# Side chains at the interface of a minibinder and an SMc04008-like domain

The surface covered by the binder was mostly helical, with exposed isoleucine and methionine side chains among asparagines in one area and a group of charged residues in another. It belongs to a bacterial SMc04008-like domain-containing protein, and the 66-residue minibinder met it with its third and fourth helices and its C-terminus.

Target sequence: MDTDLQTQIEAAAFRRLLEHLQQHTEVQNIDLMNLAGFCRNCLAKWYRAAAAEHSQTLSEPQAREAVYGMPYEDWKRLHQK

Starting binder sequence: NPYSFEEAKAELREVLGQYAEAVDEVETESALSDLINDIYYDYIREPAGFSAEAKRLLKDLFRQFV

The two are predicted to dock like this:
């Protein structure tokens, strides 16, 4: 498999992961953190860091919005328990 | 909500003194959320470095702010 195709596959899998988390709002960040050692905010930090490695500066709110599919403060208001 | 923004900062500073400089730089709830997430990430990776009081505080703050 060539590198460009592999990157596209990984990106598609990552988009599916985000979609899954966005559809399962009952799953709280603390439970993810305790079970898996990362939560949605960890994904946002990794996304922001990856963007920076490609010379794209994202704010923390922008990276969080990419992961949550909405502004993080709205997600907390609607779904945080 | 058990903690105001300032109460949360004060508790973090007092109970987790190794993060005091980071706490002092927090000016928004967004930054507080981020800091709590970072500290919890550290806790998960090295739990032995955190007192029982620190663990309880982190769980409570994470639930409220993250």
């Amino acid at each position: 498999m060539d590198t460009d195709l592999q990157t596209q596959i990984e990106a598609a899998a990552f988009r599916r992961l985000l979609e899954h988390l966005q559809q399962h709002t009952e799953v709280q960040n603390i439970d993810l953190m305790n079970l898996a050692g990362f939560c949605r905010n960890c994904l946002a930090k990794w996304y922001r860091a990856a963007a920076a490695e490609h010379s794209q500066t994202l704010s923390e709110p922008q990276a969080r919005e990419a992961v949550y599919g909405m502004p993080y403060e709205d997600w907390k208001r609607l779904h945080q328990k | 909500n058990p903690y105001s923004f300032e109460e949360a900062k004060a508790e973090l500073r007092e109970v987790l003194g190794q993060y005091a400089e980071a706490v002092d730089e927090v000016e928004t709830e967004s930054a507080l959320s981020d800091l709590i997430n970072d500290i919890y990430y550290d806790y998960i990776r090295e739990p032995a470095g955190f007192s029982a009081e620190a663990k309880r505080l982190l769980k409570d703050l994470f639930r409220q702010f993250v």

All structures and binding effects described here were computed, and only experiments could confirm them. Each step made one or two replacements in the template, meaning the best binder so far, and was judged against it.

## 1. D34T and D38L

Both aspartates, on binder helix 3, formed salt bridges with target K45, and D34 also lay near the like-charged target E60. Predicted binding was weaker after the double replacement. T34 hydrogen-bonded to E60, while L38 only grazed K45. Losing both salt bridges probably hurt, although the cost could not be divided between the two positions.

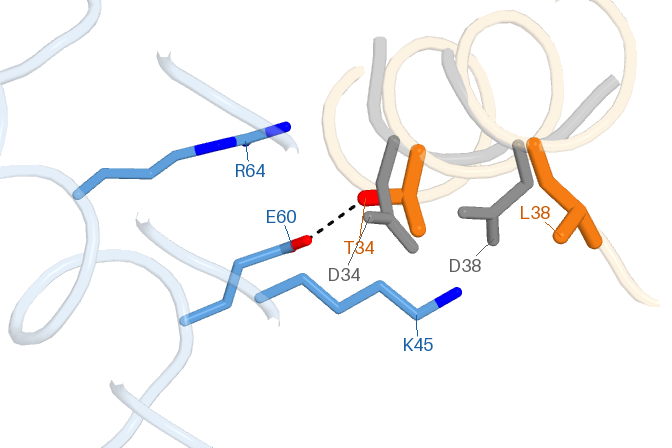
D34T and D38L beside target K45, E60 and R64, with old side chains in gray, new ones in orange and target residues in blue. These views use one predicted model apiece and draw its polar contacts as dashes; the discussion ignores those that don't recur across predictions.

## 2. F62H

F62, on binder helix 4, rested against target N29, I30 and M33. The histidine variant was a poorer predicted binder. H62 reached N29 and I30 but not M33, and several contacts along helix 3 shifted. A polar ring probably suited this largely nonpolar patch less well.

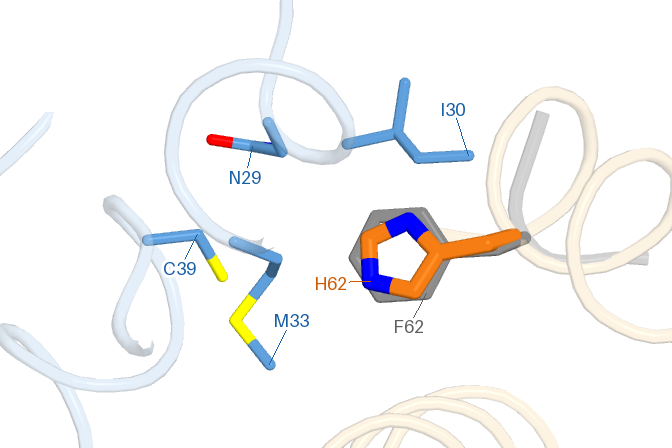
F62H with target N29, I30, M33 and C39.

## 3. D34Y

Binder D34 sat between an attractive charge, target K45, and a repulsive one, target E60. Tyrosine left predicted binding about the same and was not kept. Its ring lay against both residues, so added packing and relief from repulsion may have balanced the lost salt bridge.

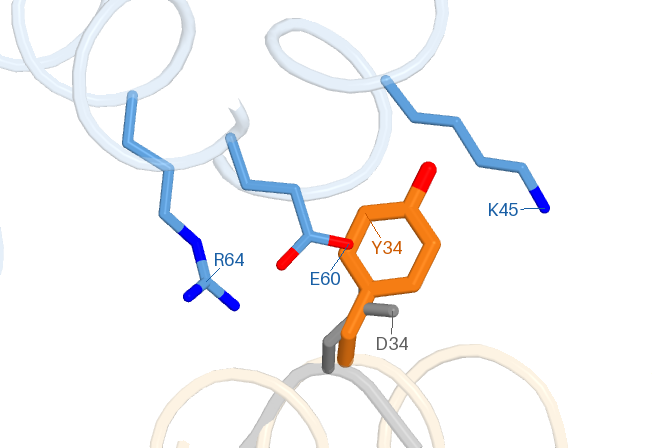
D34Y with target K45, E60 and R64.

## 4. D34S and I44V

Along binder helix 3, D34 paired with target K45 close to E60, and I44 touched target M33. The modelled interface improved, and this variant became the template.

S34 hydrogen-bonded to both K45 and E60, while V44 still met M33. Binder S33 and the backbone of R63 gained hydrogen bonds to target R64 and Q80, respectively. A neutral hydroxyl can both donate and accept hydrogen bonds, which plausibly suits a site between opposite charges, but the valine may also have contributed.

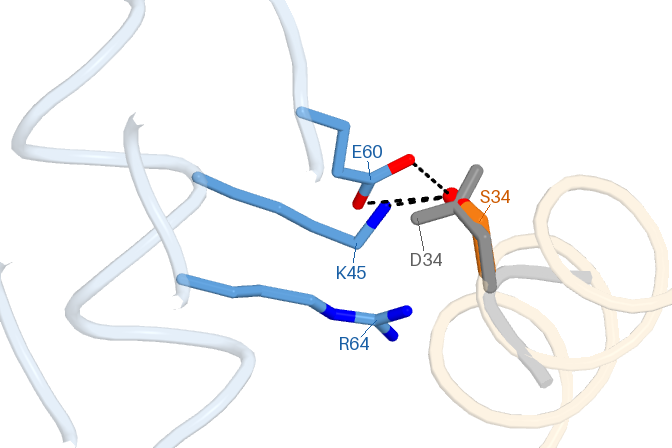
D34S with target K45, E60 and R64.

## 5. V44W

Binder V44 made a nonpolar contact with target M33. Predicted binding hardly changed with tryptophan, so valine stayed. W44 lay instead on target N34, A36 and G37 and hydrogen-bonded to the N34 backbone. These gains may have been offset elsewhere, as binder Y41 left target C42 and binder F65 lost its backbone bond to target K76.

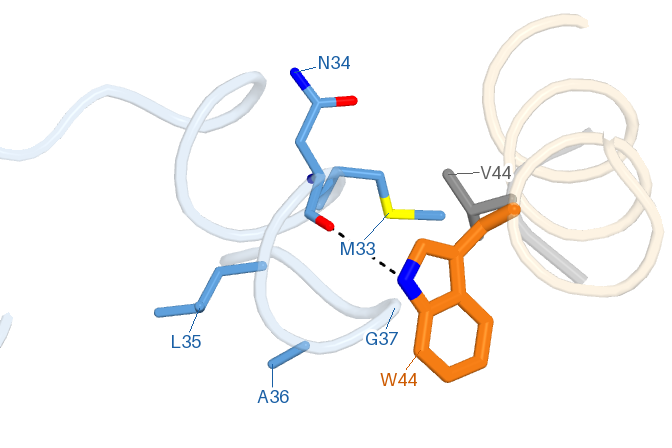
V44W with target M33, N34, L35, A36 and G37.

## 6. V44I and F62Y

Binder V44 and F62 shared target M33, with F62 also covering target N29 and I30. The pair of replacements was computed to be unfavorable. Both new side chains kept those partners, but binder Y40 no longer packed against target N34. Extra bulk or the added hydroxyl may have disturbed the fit; the contacts did not single out either replacement.

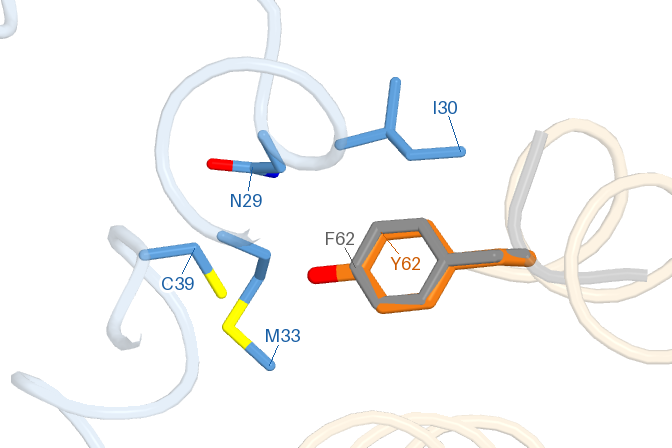
F62Y with target N29, I30, M33 and C39.

## 7. D38G

D38 supplied the template's remaining salt bridge to target K45. With glycine there, the design was predicted to bind worse. G38 had no lasting contact with the target, and binder S34 also lost its bond to K45. The missing charge pair was the likely cause, perhaps compounded by glycine's tendency to destabilize helices.

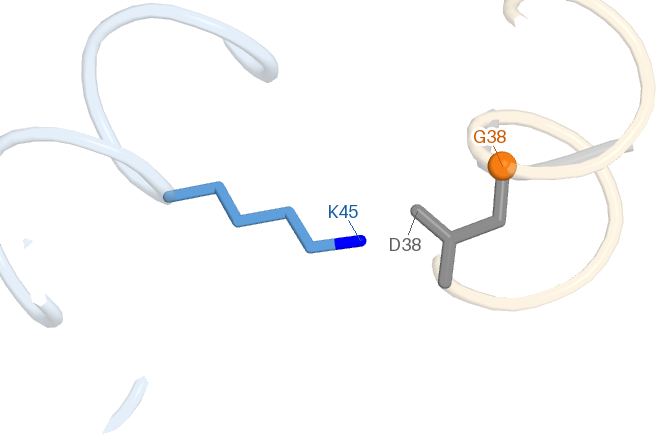
D38G with target K45.

## 8. K59S

On binder helix 4, K59 leaned against target I30. Shortening it to serine made no appreciable difference to predicted binding, and the template kept lysine. S59 scarcely reached I30, suggesting that this contact contributed little.

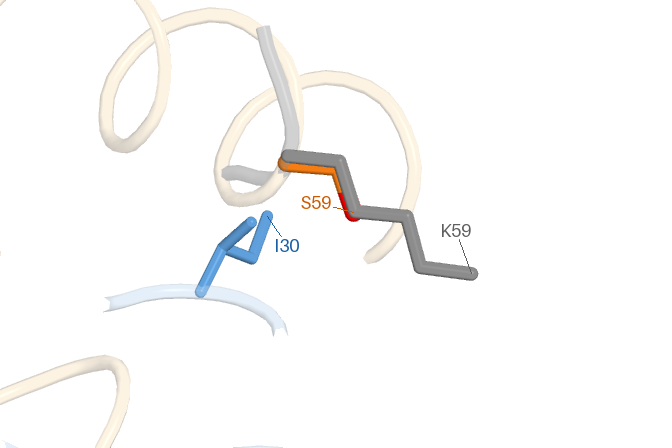
K59S with target I30.

## 9. Y40E and V66I

Y40, on binder helix 3, covered target I30, M33 and N34 and hydrogen-bonded to N34. The binder's terminal V66 bonded through its backbone to target Y72. Predicted binding was far weaker after these replacements.

The binder could no longer be placed reliably, so there were no new contacts to interpret. Exchanging an aromatic ring for a charge against nonpolar residues is a plausible cause, but the terminal replacement could also have been responsible.

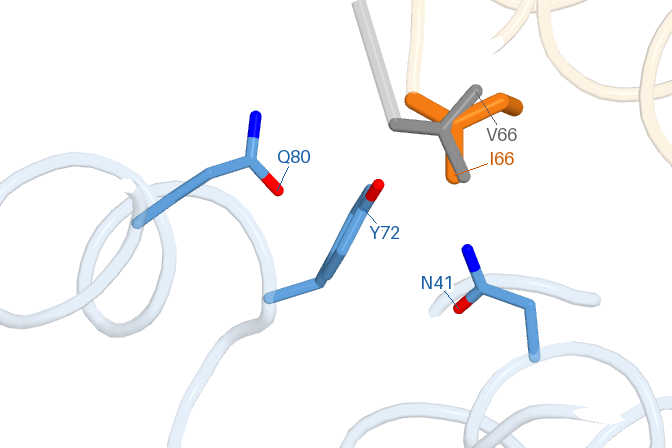
V66I with target N41, Y72 and Q80.

## 10. S34H and N37L

Binder S34 linked target K45 and E60, and N37, one helical turn along, touched K45. The modelled interface deteriorated when both were replaced. H34 bonded only to E60, and L37 settled against target M33, N41 and C42. The new packing apparently did not repay the loss of both K45 contacts and of others made by binder Y40, Y41 and F65.

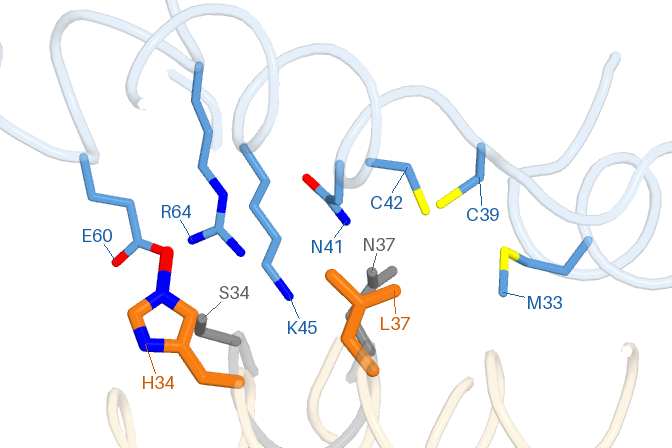
S34H and N37L with target M33, C39, N41, C42, K45, E60 and R64.

## 11. R63M

R63, on binder helix 4, lay against target I30 and made a backbone hydrogen bond to target Q80. Methionine gave a poorer predicted binder. M63 still touched I30, but Q80 now bonded to binder V66 instead, and binder S33 and K59 lost their contacts with target R64 and I30. The cost may have come from these scattered shifts, though no single contact explained it.

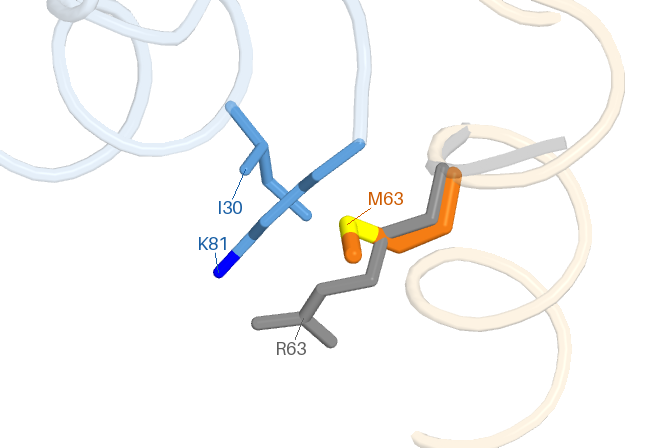
R63M with target I30 and K81.

## 12. F62M

The ring of binder F62 spanned target N29, I30 and M33. Predicted binding was stronger with methionine, which joined the template. M62 touched the same three residues, while binder S30 gained a hydrogen bond to target R64 and binder R63 lost its bond to target Q80. A flexible nonpolar chain may have followed this surface more closely than a rigid ring could.

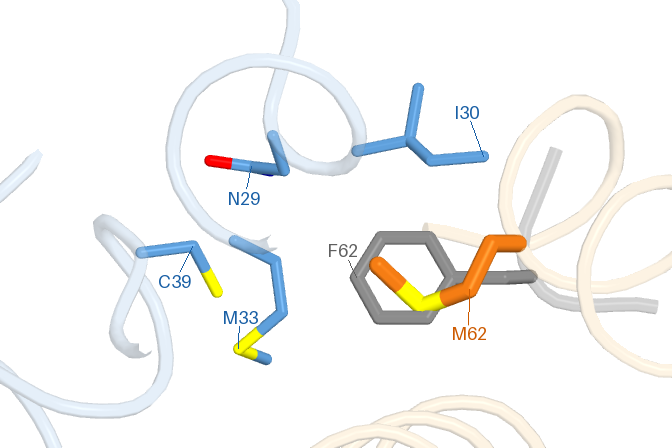
F62M with target N29, I30, M33 and C39.

## 13. S34D and M62Y

Binder S34 hydrogen-bonded to target K45 and E60, and binder M62 occupied the patch formed by target N29, I30 and M33. The double variant was predicted to bind far worse. D34 recovered the K45 salt bridge along with the repulsion from E60, and Y62 kept methionine's partners. That repulsion and a bulkier, more polar ring may both have contributed.

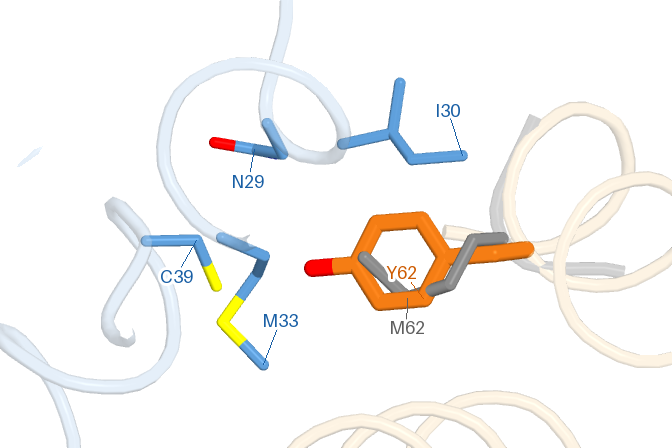
M62Y with target N29, I30, M33 and C39.

## 14. V66F

In this template, the backbone of binder V66 hydrogen-bonded to target N29 and Y72. Phenylalanine was computed to be highly unfavorable, and the complex had no trustworthy arrangement. One possibility is that the large ring left no room for the chain end to make its bonds. A side chain can matter even when a residue's contacts run through its backbone.

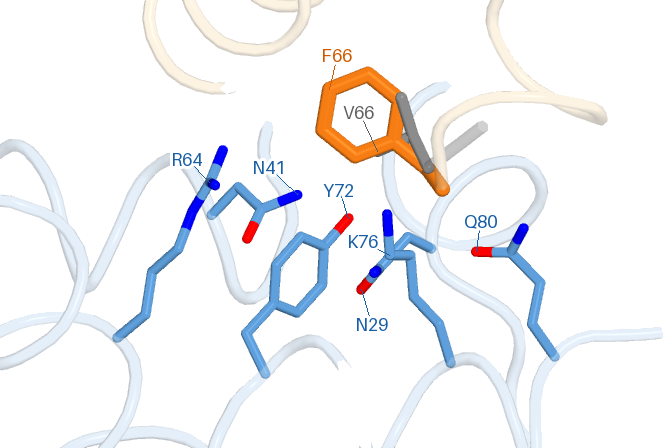
V66F with target N29, N41, R64, Y72, K76 and Q80.

## 15. R45H

From binder helix 3, R45 hydrogen-bonded to the backbone of G37 in a target loop. The histidine variant was a better predicted binder and became the template. H45 preserved the bond and also packed against G37. Glycine leaves its backbone exposed, which probably let the compact ring lie close.

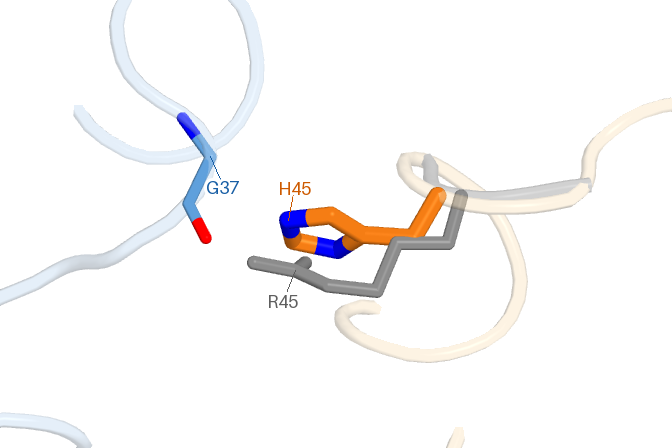
R45H with target G37.

## 16. Q18D and S30D

Q18, in a binder loop, had no persistent target partner, whereas S30 on helix 3 bonded to target R64. Predicted binding stayed about level, and neither replacement was retained. D18 remained out of contact. D30 formed a salt bridge with R64 but also approached target E73, so attraction and repulsion may have cancelled.

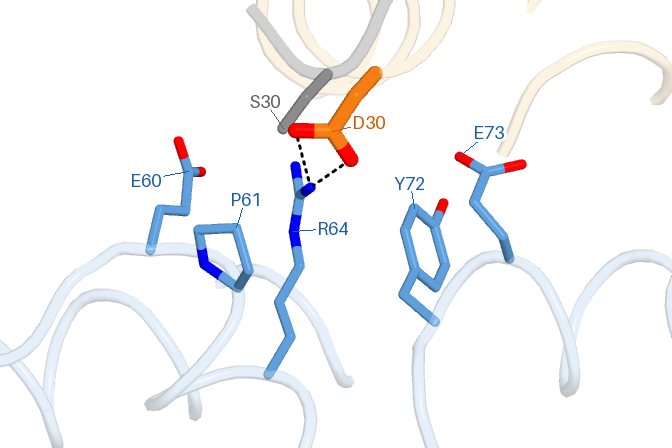
S30D with target E60, P61, R64, Y72 and E73.

## 17. E14R and E21R

These glutamates, on binder helices 1 and 2, made no regular contact with the target. Reversing both charges left predicted binding essentially unchanged, and the template stood. Neither arginine engaged the target, presumably because both lay outside the interface.

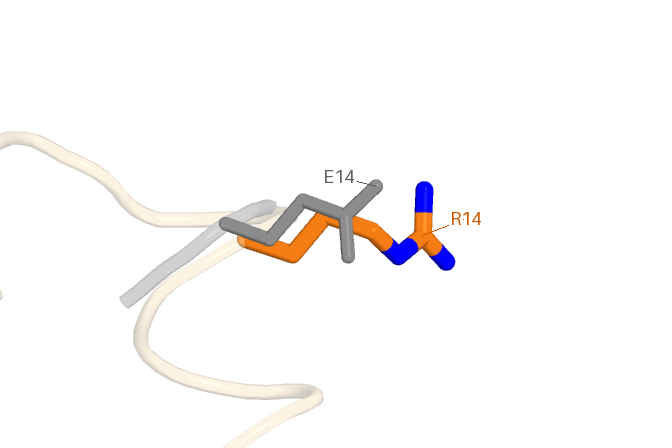
E14R, with no target residue near enough to be drawn.

## 18. K59R

Binder K59 still rested on target I30. The arginine variant was predicted to bind about equally well and was not carried forward. R59 kept the I30 contact, although binder M62 slipped off target M33. As with serine, the result suggested a tolerant position.

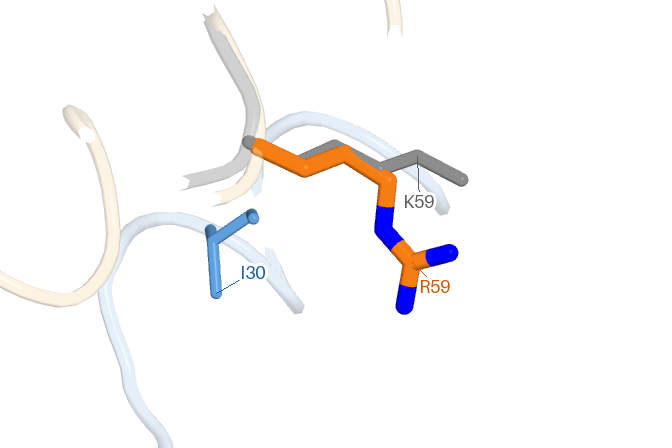
K59R with target I30.

## 19. S30W and M62V

Binder S30 bonded to target R64, while binder M62 stretched across target N29, I30 and M33. The modelled interface deteriorated sharply. W30 spread over target E60, P61, R64 and Y72, but V62 reached only I30, and binder F65 lost its bond to target K76. Valine may have been too short, tryptophan too bulky for its charged surroundings, or both.

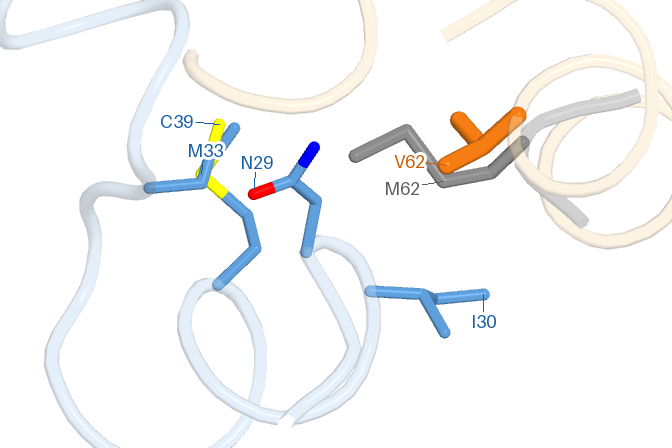
M62V with target N29, I30, M33 and C39.

## The best design and what this target wants

The best design came from step 15 and carried D34S, I44V, R45H and F62M. It was predicted to bind far better than the starting design, with a confidently modelled interface.

Final binder sequence: NPYSFEEAKAELREVLGQYAEAVDEVETESALSSLINDIYYDYVHEPAGFSAEAKRLLKDLMRQFV

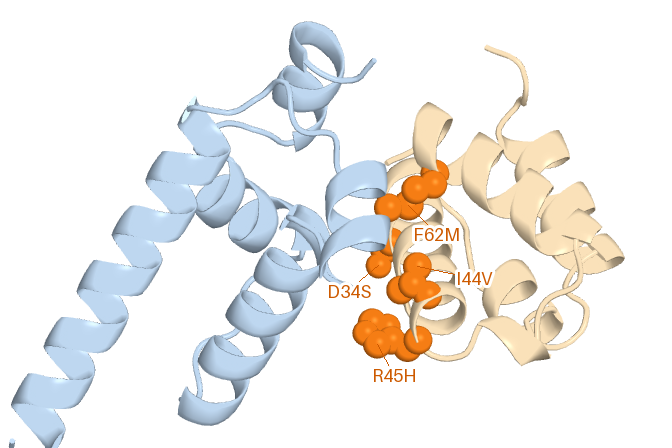
The whole final complex, with the target in pale blue, the binder in pale orange and side chains that differ from the start as orange spheres.

The predictions favor nonpolar cover over target I30 and M33, supplied here mainly by binder Y40, Y41, V44 and M62. At binder position 62, methionine ranked above phenylalanine and histidine below it, while tyrosine and valine appeared only in unfavorable pairs. Position 44 tolerated even tryptophan.

Around target K45, the predictions favor aspartate at binder position 38. At position 34, which also faces target E60, they point toward a small neutral hydrogen-bonding residue, although serine was never tested alone. They also prefer binder H45 to arginine against target G37, and binder R63 to methionine. Binder position 59 and the noncontacting positions 14, 18 and 21 appeared permissive.

The predictions argue against removing the binder's acid at 38, putting a polar ring at 62, or exchanging the terminal valine for a bulky aromatic residue. They also favor keeping Y40 and V66, whose joint replacement left no reliable model of the complex.